User: The target is the sublancin immunity protein SunI-like PH domain-containing protein from Bacillaceae.

Target sequence: MDVKVKENGDTITIKWLLSKIEIPKKDIVNVYEASEYGGDSSVTHRIGQPYARADRVIIETNEDKYLINTNNGARILEILRKSN

Starting minibinder: SEYRRQLDRLARLAGLDSPDAAERALLNALRPYGPRPLEHQFKQAAGMVLLAQGFPFSDDDGDPTAEEQRAVRLAEALFPAYRAQ

Backbone model:
Amino acid sequence: MDVKVKENGDTITIKWLLSKIEIPKKDIVNVYEASEYGGDSSVTHRIGQPYARADRVIIETNEDKYLINTNNGARILEILRKSN
Amino acid sequence: SEYRRQLDRLARLAGLDSPDAAERALLNALRPYGPRPLEHQFKQAAGMVLLAQGFPFSDDDGDPTAEEQRAVRLAEALFPAYRAQ
Repeated sequence: MDVKVKENGDTITIKWLLSKIEIPKKDIVNVYEASEYGGDSSVTHRIGQPYARADRVIIETNEDKYLINTNNGARILEILRKSN
Repeated sequence: SEYRRQLDRLARLAGLDSPDAAERALLNALRPYGPRPLEHQFKQAAGMVLLAQGFPFSDDDGDPTAEEQRAVRLAEALFPAYRAQ
């Protein structure tokens, strides 16, 4: 079971187990892959299981910083970047 | 109490023996988030309790199943009851 990311019109939906987070695309300032395992105190939302070898995708908005731990980081980045 | 009632629902949904067993599992899953988790963190922890017990989470991108919707509603009721403790 891995984190699911979908584009739904003008929003990005992040689903993990019983949690669903919706982010308006217009609020997204930056998207990138982080190389460090844990320790970023500026992260406001941590989603998924933090394995040492997991991919780590960061979504920054004006108010929040979301960290997604996933086995599918390249696919998630593709989804997030194609709306640019 | 409302909290104990919702823990009992979690135990039954998860197939755990008692509200006490459900509470132990829930508190263990909540440890990374500290004493005042955000709602999405609480839902992740409740989801981890269910996952550990074999709950049939959907593995596709489709709409949530009826079982998943029931679990979400339970977690949404349990969260404010947990915070009120």

Advisor: All structures and binding effects described here come from computational prediction, not from experiments.

User: What do the binder mutations Q44M and M48L do?

Advisor: The pair is predicted to be tolerated, scoring about the same, so the parent sequence stays. In helix 3, M44 gives up glutamine's hydrogen bond to the backbone of target R46, but keeps target W16 and adds S19. L48 touches target W16 as well as L17. Extra packing may offset the lost bond.

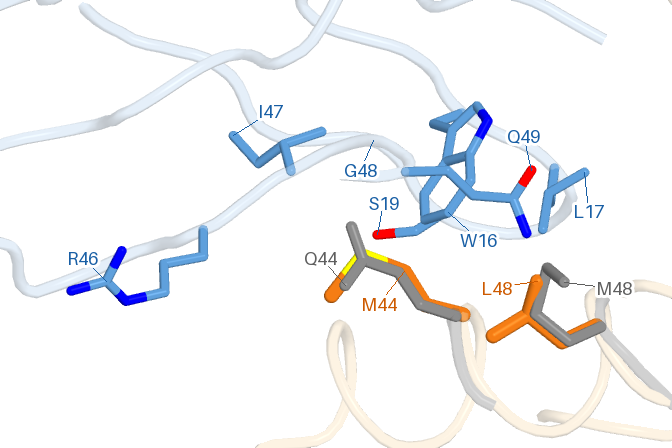
Q44M and M48L near target W16, L17, S19 and R46, with old side chains gray, new ones orange and target residues blue. These views use one predicted model apiece and draw its polar contacts as dashes; the text follows the consensus of the predictions, so the two can differ.

User: And M48D?

Advisor: This mutant is superior by the score and becomes the parent sequence. Aspartate only grazes target L17, where methionine rested, while binder L50 and L51 now meet target L18 and L17, respectively. Binder H40 and K43 lose contacts, so the cause of the gain is unclear.

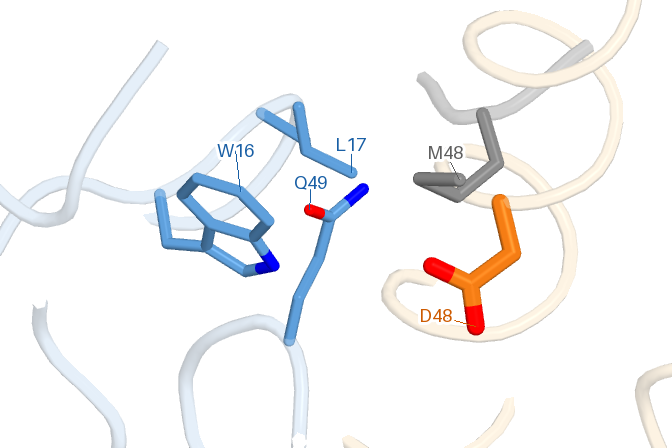
M48D beside target W16, L17 and Q49.

User: What about H40N, also in helix 3?

Advisor: It is predicted to be damaging. Histidine lies against target H45 and hydrogen-bonds to the backbone of target T44. Asparagine trades these for target I21, suggesting that the ring suits this site better.

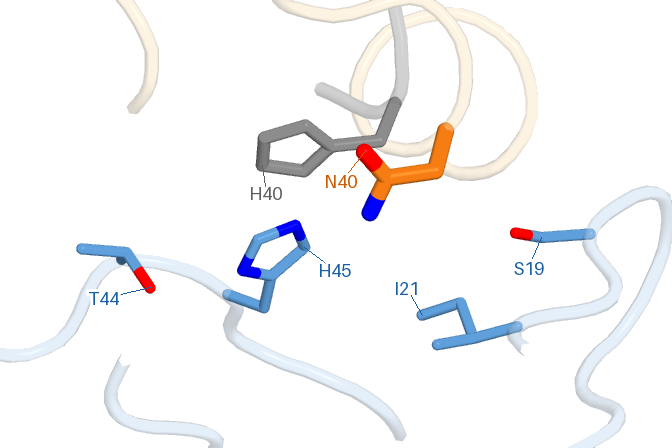
H40N near target I21, T44 and H45.

User: How does Q44D fare?

Advisor: The mutant is inferior by the score. Aspartate hydrogen-bonds to target S19 instead of the R46 backbone. It is shorter and charged, and may offer neither glutamine's reach nor methionine's nonpolar packing.

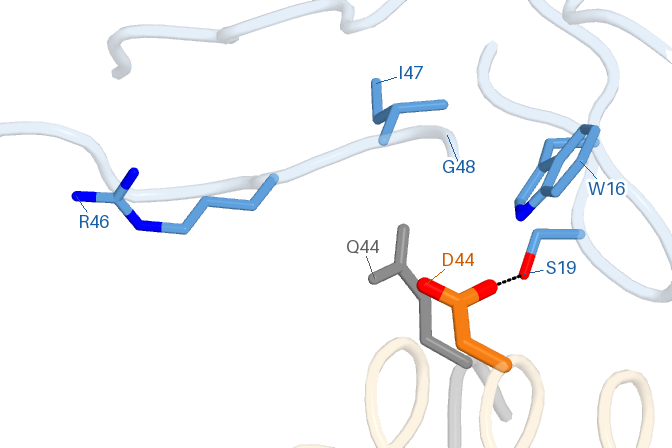
Q44D near target W16, S19 and R46.

User: Suppose Q41E is paired with L51A?

Advisor: Together they are predicted to be damaging. Binder position 41 has no stable contact either way, while alanine at 51 cannot reach target L17 as leucine does. That loss could matter, but the added charge might too.

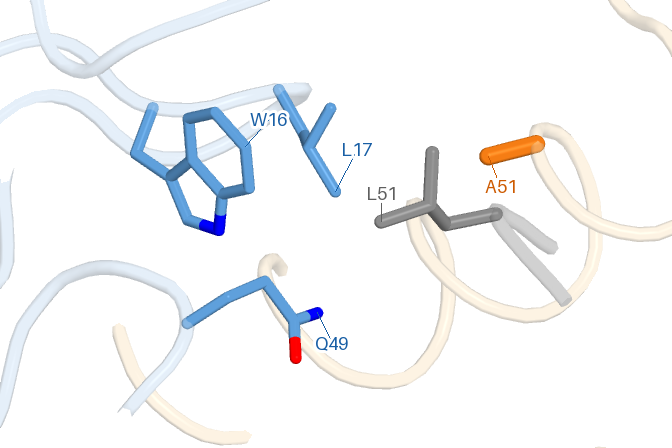
L51A beside target W16, L17 and Q49.

User: What happens with Q41M?

Advisor: The score rates it superior, making it the parent sequence. Where glutamine has no lasting partner, methionine lies along target H45 and R46, and binder Y33 and L38 join that patch. Binder L50 and L51 loosen their hold, but covering the ring and arginine's long stem probably outweighs this.

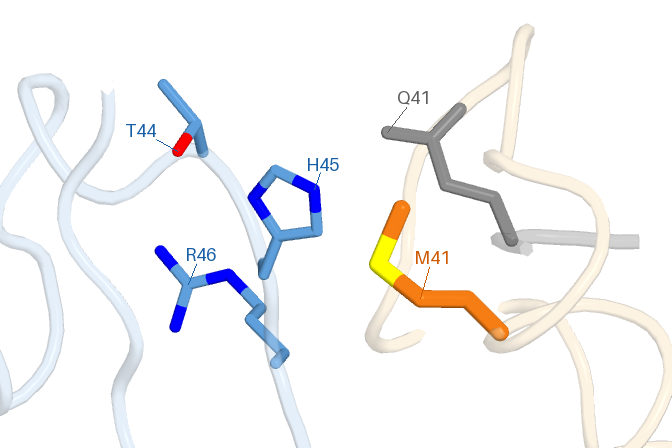
Q41M next to target T44, H45 and R46.

User: And D60N with V72I?

Advisor: The combination is predicted to be advantageous, and both mutations carry forward. In the binder's loop, N60 brushes target K4 and K15, unlike the aspartate, and nearby G62 gains a backbone hydrogen bond to target K15. In helix 4, I72 keeps valine's contact with target L18. Either mutation could be responsible.

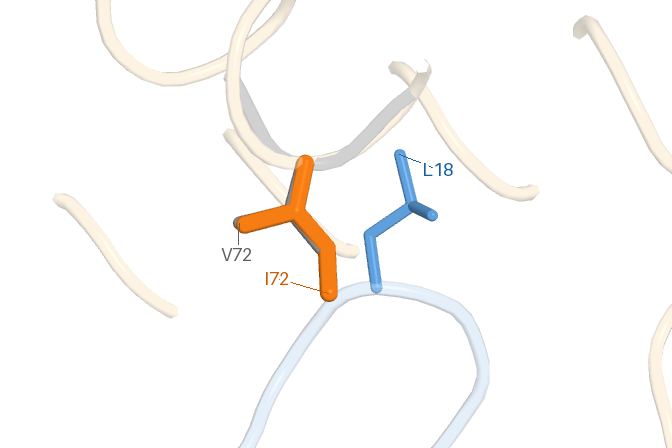
V72I beside target L18.

User: What about tyrosines, L51Y and I72Y?

Advisor: This mutant is far inferior by the score. Y51 turns leucine's light touch on target L17 and Q49 into fuller contact and adds target M1. Y72 keeps target L18 and hydrogen-bonds to the L17 backbone. Yet binder Y33, L38 and M41 lose contacts at target H45 and R46, so the bulky rings may displace the binder.

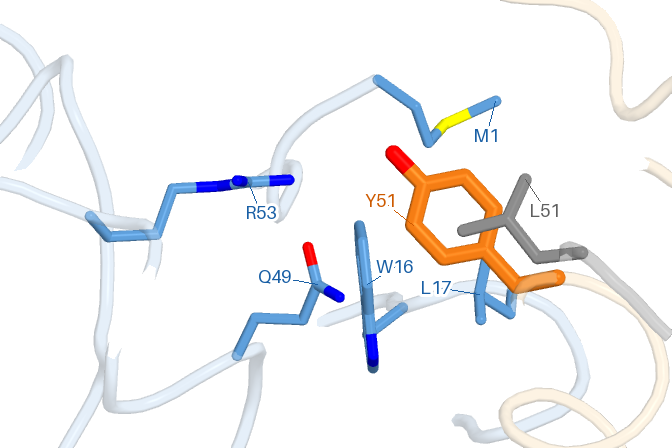
L51Y near target M1, L17 and Q49.

User: What does A75G do in helix 4?

Advisor: It is predicted to be severely damaging. Alanine's faint contact with target L18 disappears, binder M41 leaves target H45 and R46, and binder K43 leaves target S19. Glycine tends to destabilize helices, which could explain such distant effects.

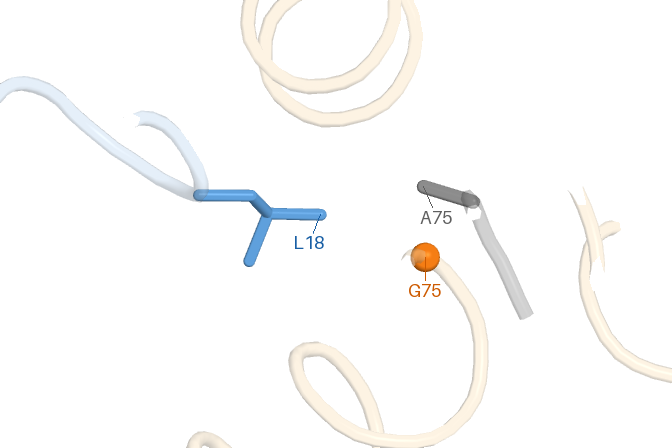
A75G beside target L18.

User: How about H40Y with E68R?

Advisor: By the score, the pair is greatly inferior. Y40 keeps target I21 and H45 but loses histidine's contact with target I47 and its backbone bond to S19. R68 hydrogen-bonds to the backbone of target L17, where glutamate only skims L18. Binder Y33, L38 and M41 lose contacts at target H45 and R46, though neither mutation can be singled out.

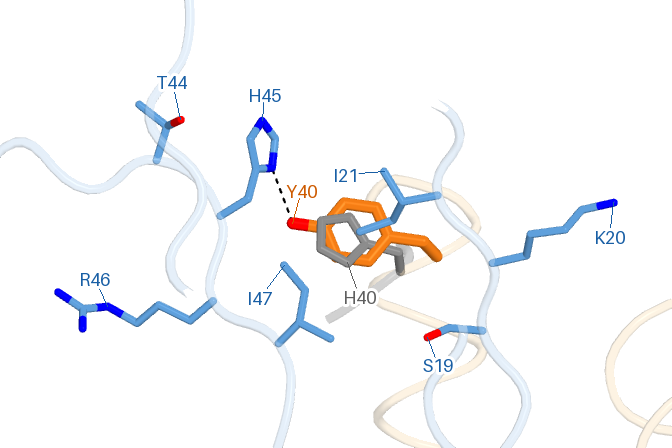
H40Y among target S19, I21, H45 and I47.

User: And L51E?

Advisor: Predictions mark it as damaging. Glutamate still grazes target L17 but loses leucine's slight contact with target Q49. A charge beside nonpolar L17 may be costly.

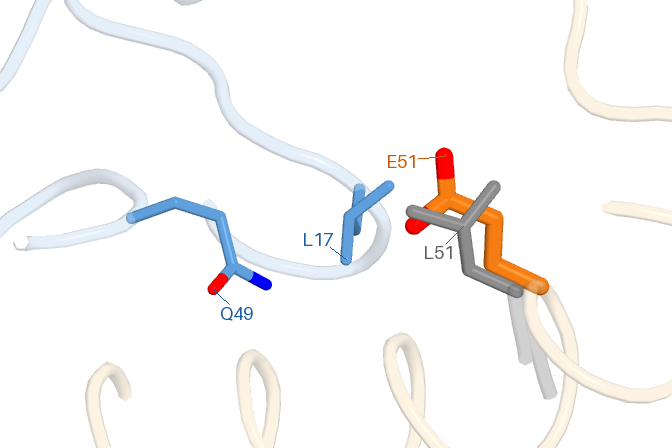
L51E near target L17 and Q49.

User: What comes of H40K with F57I?

Advisor: The mutant is predicted to be strongly damaging. K40 retains target S19 and I21 and bonds to the K20 backbone, but loses H45 and I47. In the loop, I57 touches target M1, L17 and L18, as phenylalanine does. Losing either ring may be to blame, and a new salt bridge from binder D61 to target K6 does not compensate.

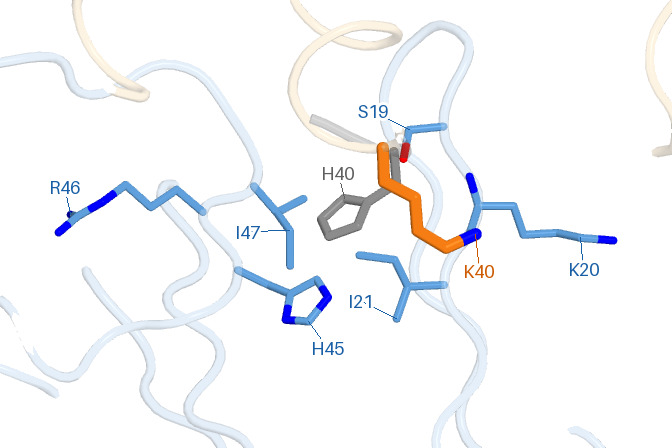
H40K near target S19, K20, I21 and H45.

User: What about the loop mutations L38F and D61N?

Advisor: They yield a mutant that is inferior by the score. F38 meets target H45 as leucine does, and N61 keeps target K6 while adding a backbone hydrogen bond to it. These contacts do not explain the decline.

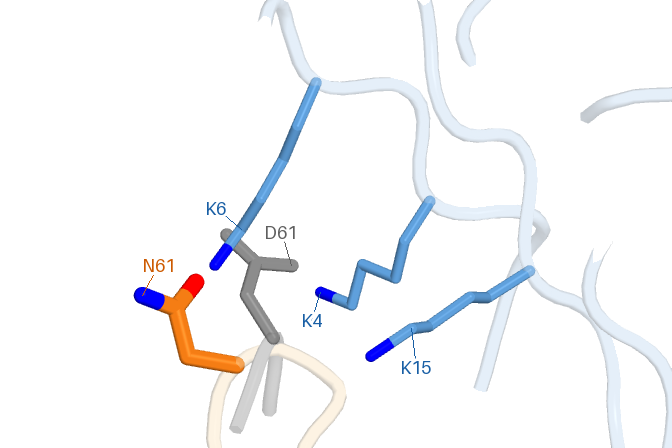
D61N near target K4, K6 and K15.

User: And L38A?

Advisor: This is predicted to be damaging. Alanine falls short of target H45, so leucine's cover of that ring probably contributes.

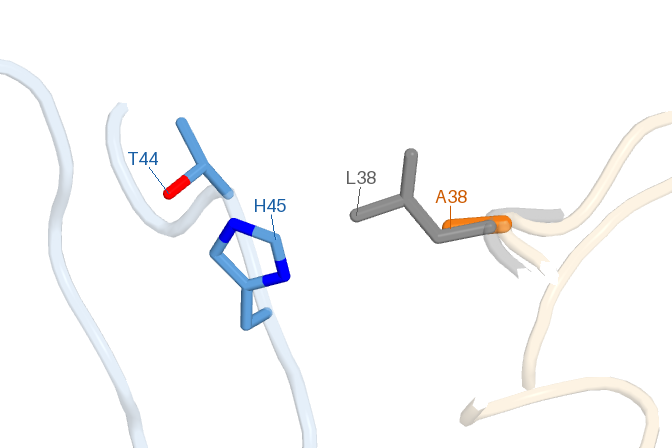
L38A beside target T44 and H45.

User: How does D59I fare?

Advisor: The score finds it far inferior. The loop aspartate touches target M1 and forms a salt bridge with target K4, whereas isoleucine merely brushes K4. The charge pair likely anchors this loop.

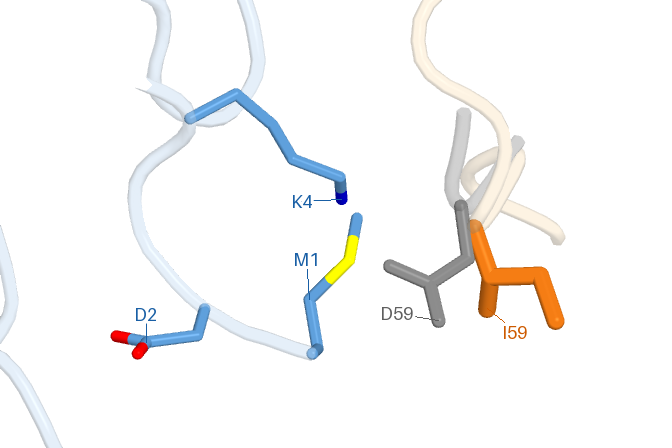
D59I near target M1, D2 and K4.

User: What about A46V with D48M?

Advisor: The pair is predicted to be advantageous and gives a new parent sequence. In helix 3, V46 sits against target L18, which alanine hardly reaches. M48 swaps aspartate's hydrogen bond to target Q49 for packing against target W16 and P50. Binder P32 also gains target Y51, while binder H40 loses its hydrogen bond to target H45. Added nonpolar contact may explain the gain, but the mutations' separate shares are unknown.

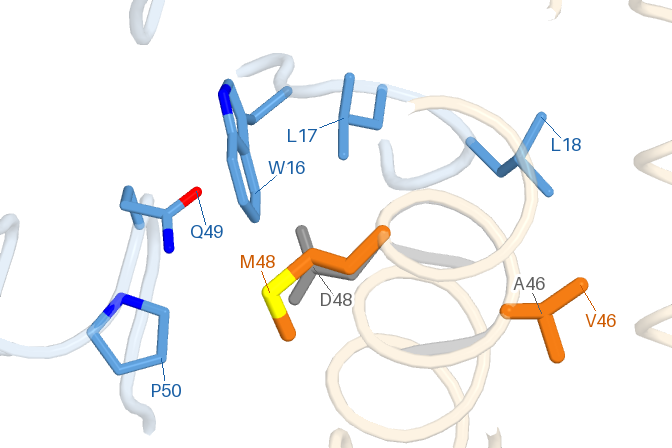
A46V and D48M near target W16, L18, Q49 and P50.

User: Which design is best overall?

Advisor: That last mutant, which is far superior to the start by the score and has a confidently predicted interface. It carries Q41M, A46V, D60N and V72I, with position 48 back to methionine.

Final minibinder: SEYRRQLDRLARLAGLDSPDAAERALLNALRPYGPRPLEHMFKQAVGMVLLAQGFPFSDNDGDPTAEEQRAIRLAEALFPAYRAQ

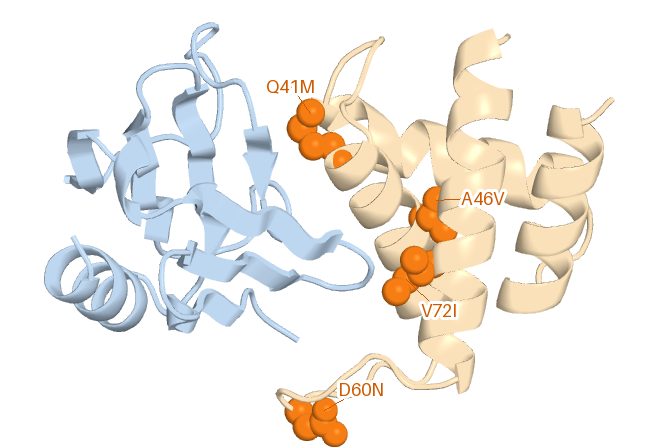
The final complex, with the target pale blue, the binder pale orange and side chains that differ from the start as orange spheres.

User: What does this target want from a binder?

Advisor: The predictions favor nonpolar cover for target L17 and L18: binder F57 meets both, while V46, A71 and I72 surround L18. At target H45 and R46, they favor methionine at 41, leucine at 38 and histidine at 40, with binder Y33 alongside. Binder Q44 supplies a long side chain that hydrogen-bonds to the target backbone, and D59 supplies a negative charge for target K4. Binder position 48 accommodates aspartate or methionine, the latter reaching target W16 and P50 in the final design.

The predictions disfavor glycine at binder position 75, aspartate at 44, glutamate at 51, asparagine at 40, alanine at 38 and isoleucine at 59. They also argue against paired tyrosines at 51 and 72, whose local gains come with losses at target H45 and R46.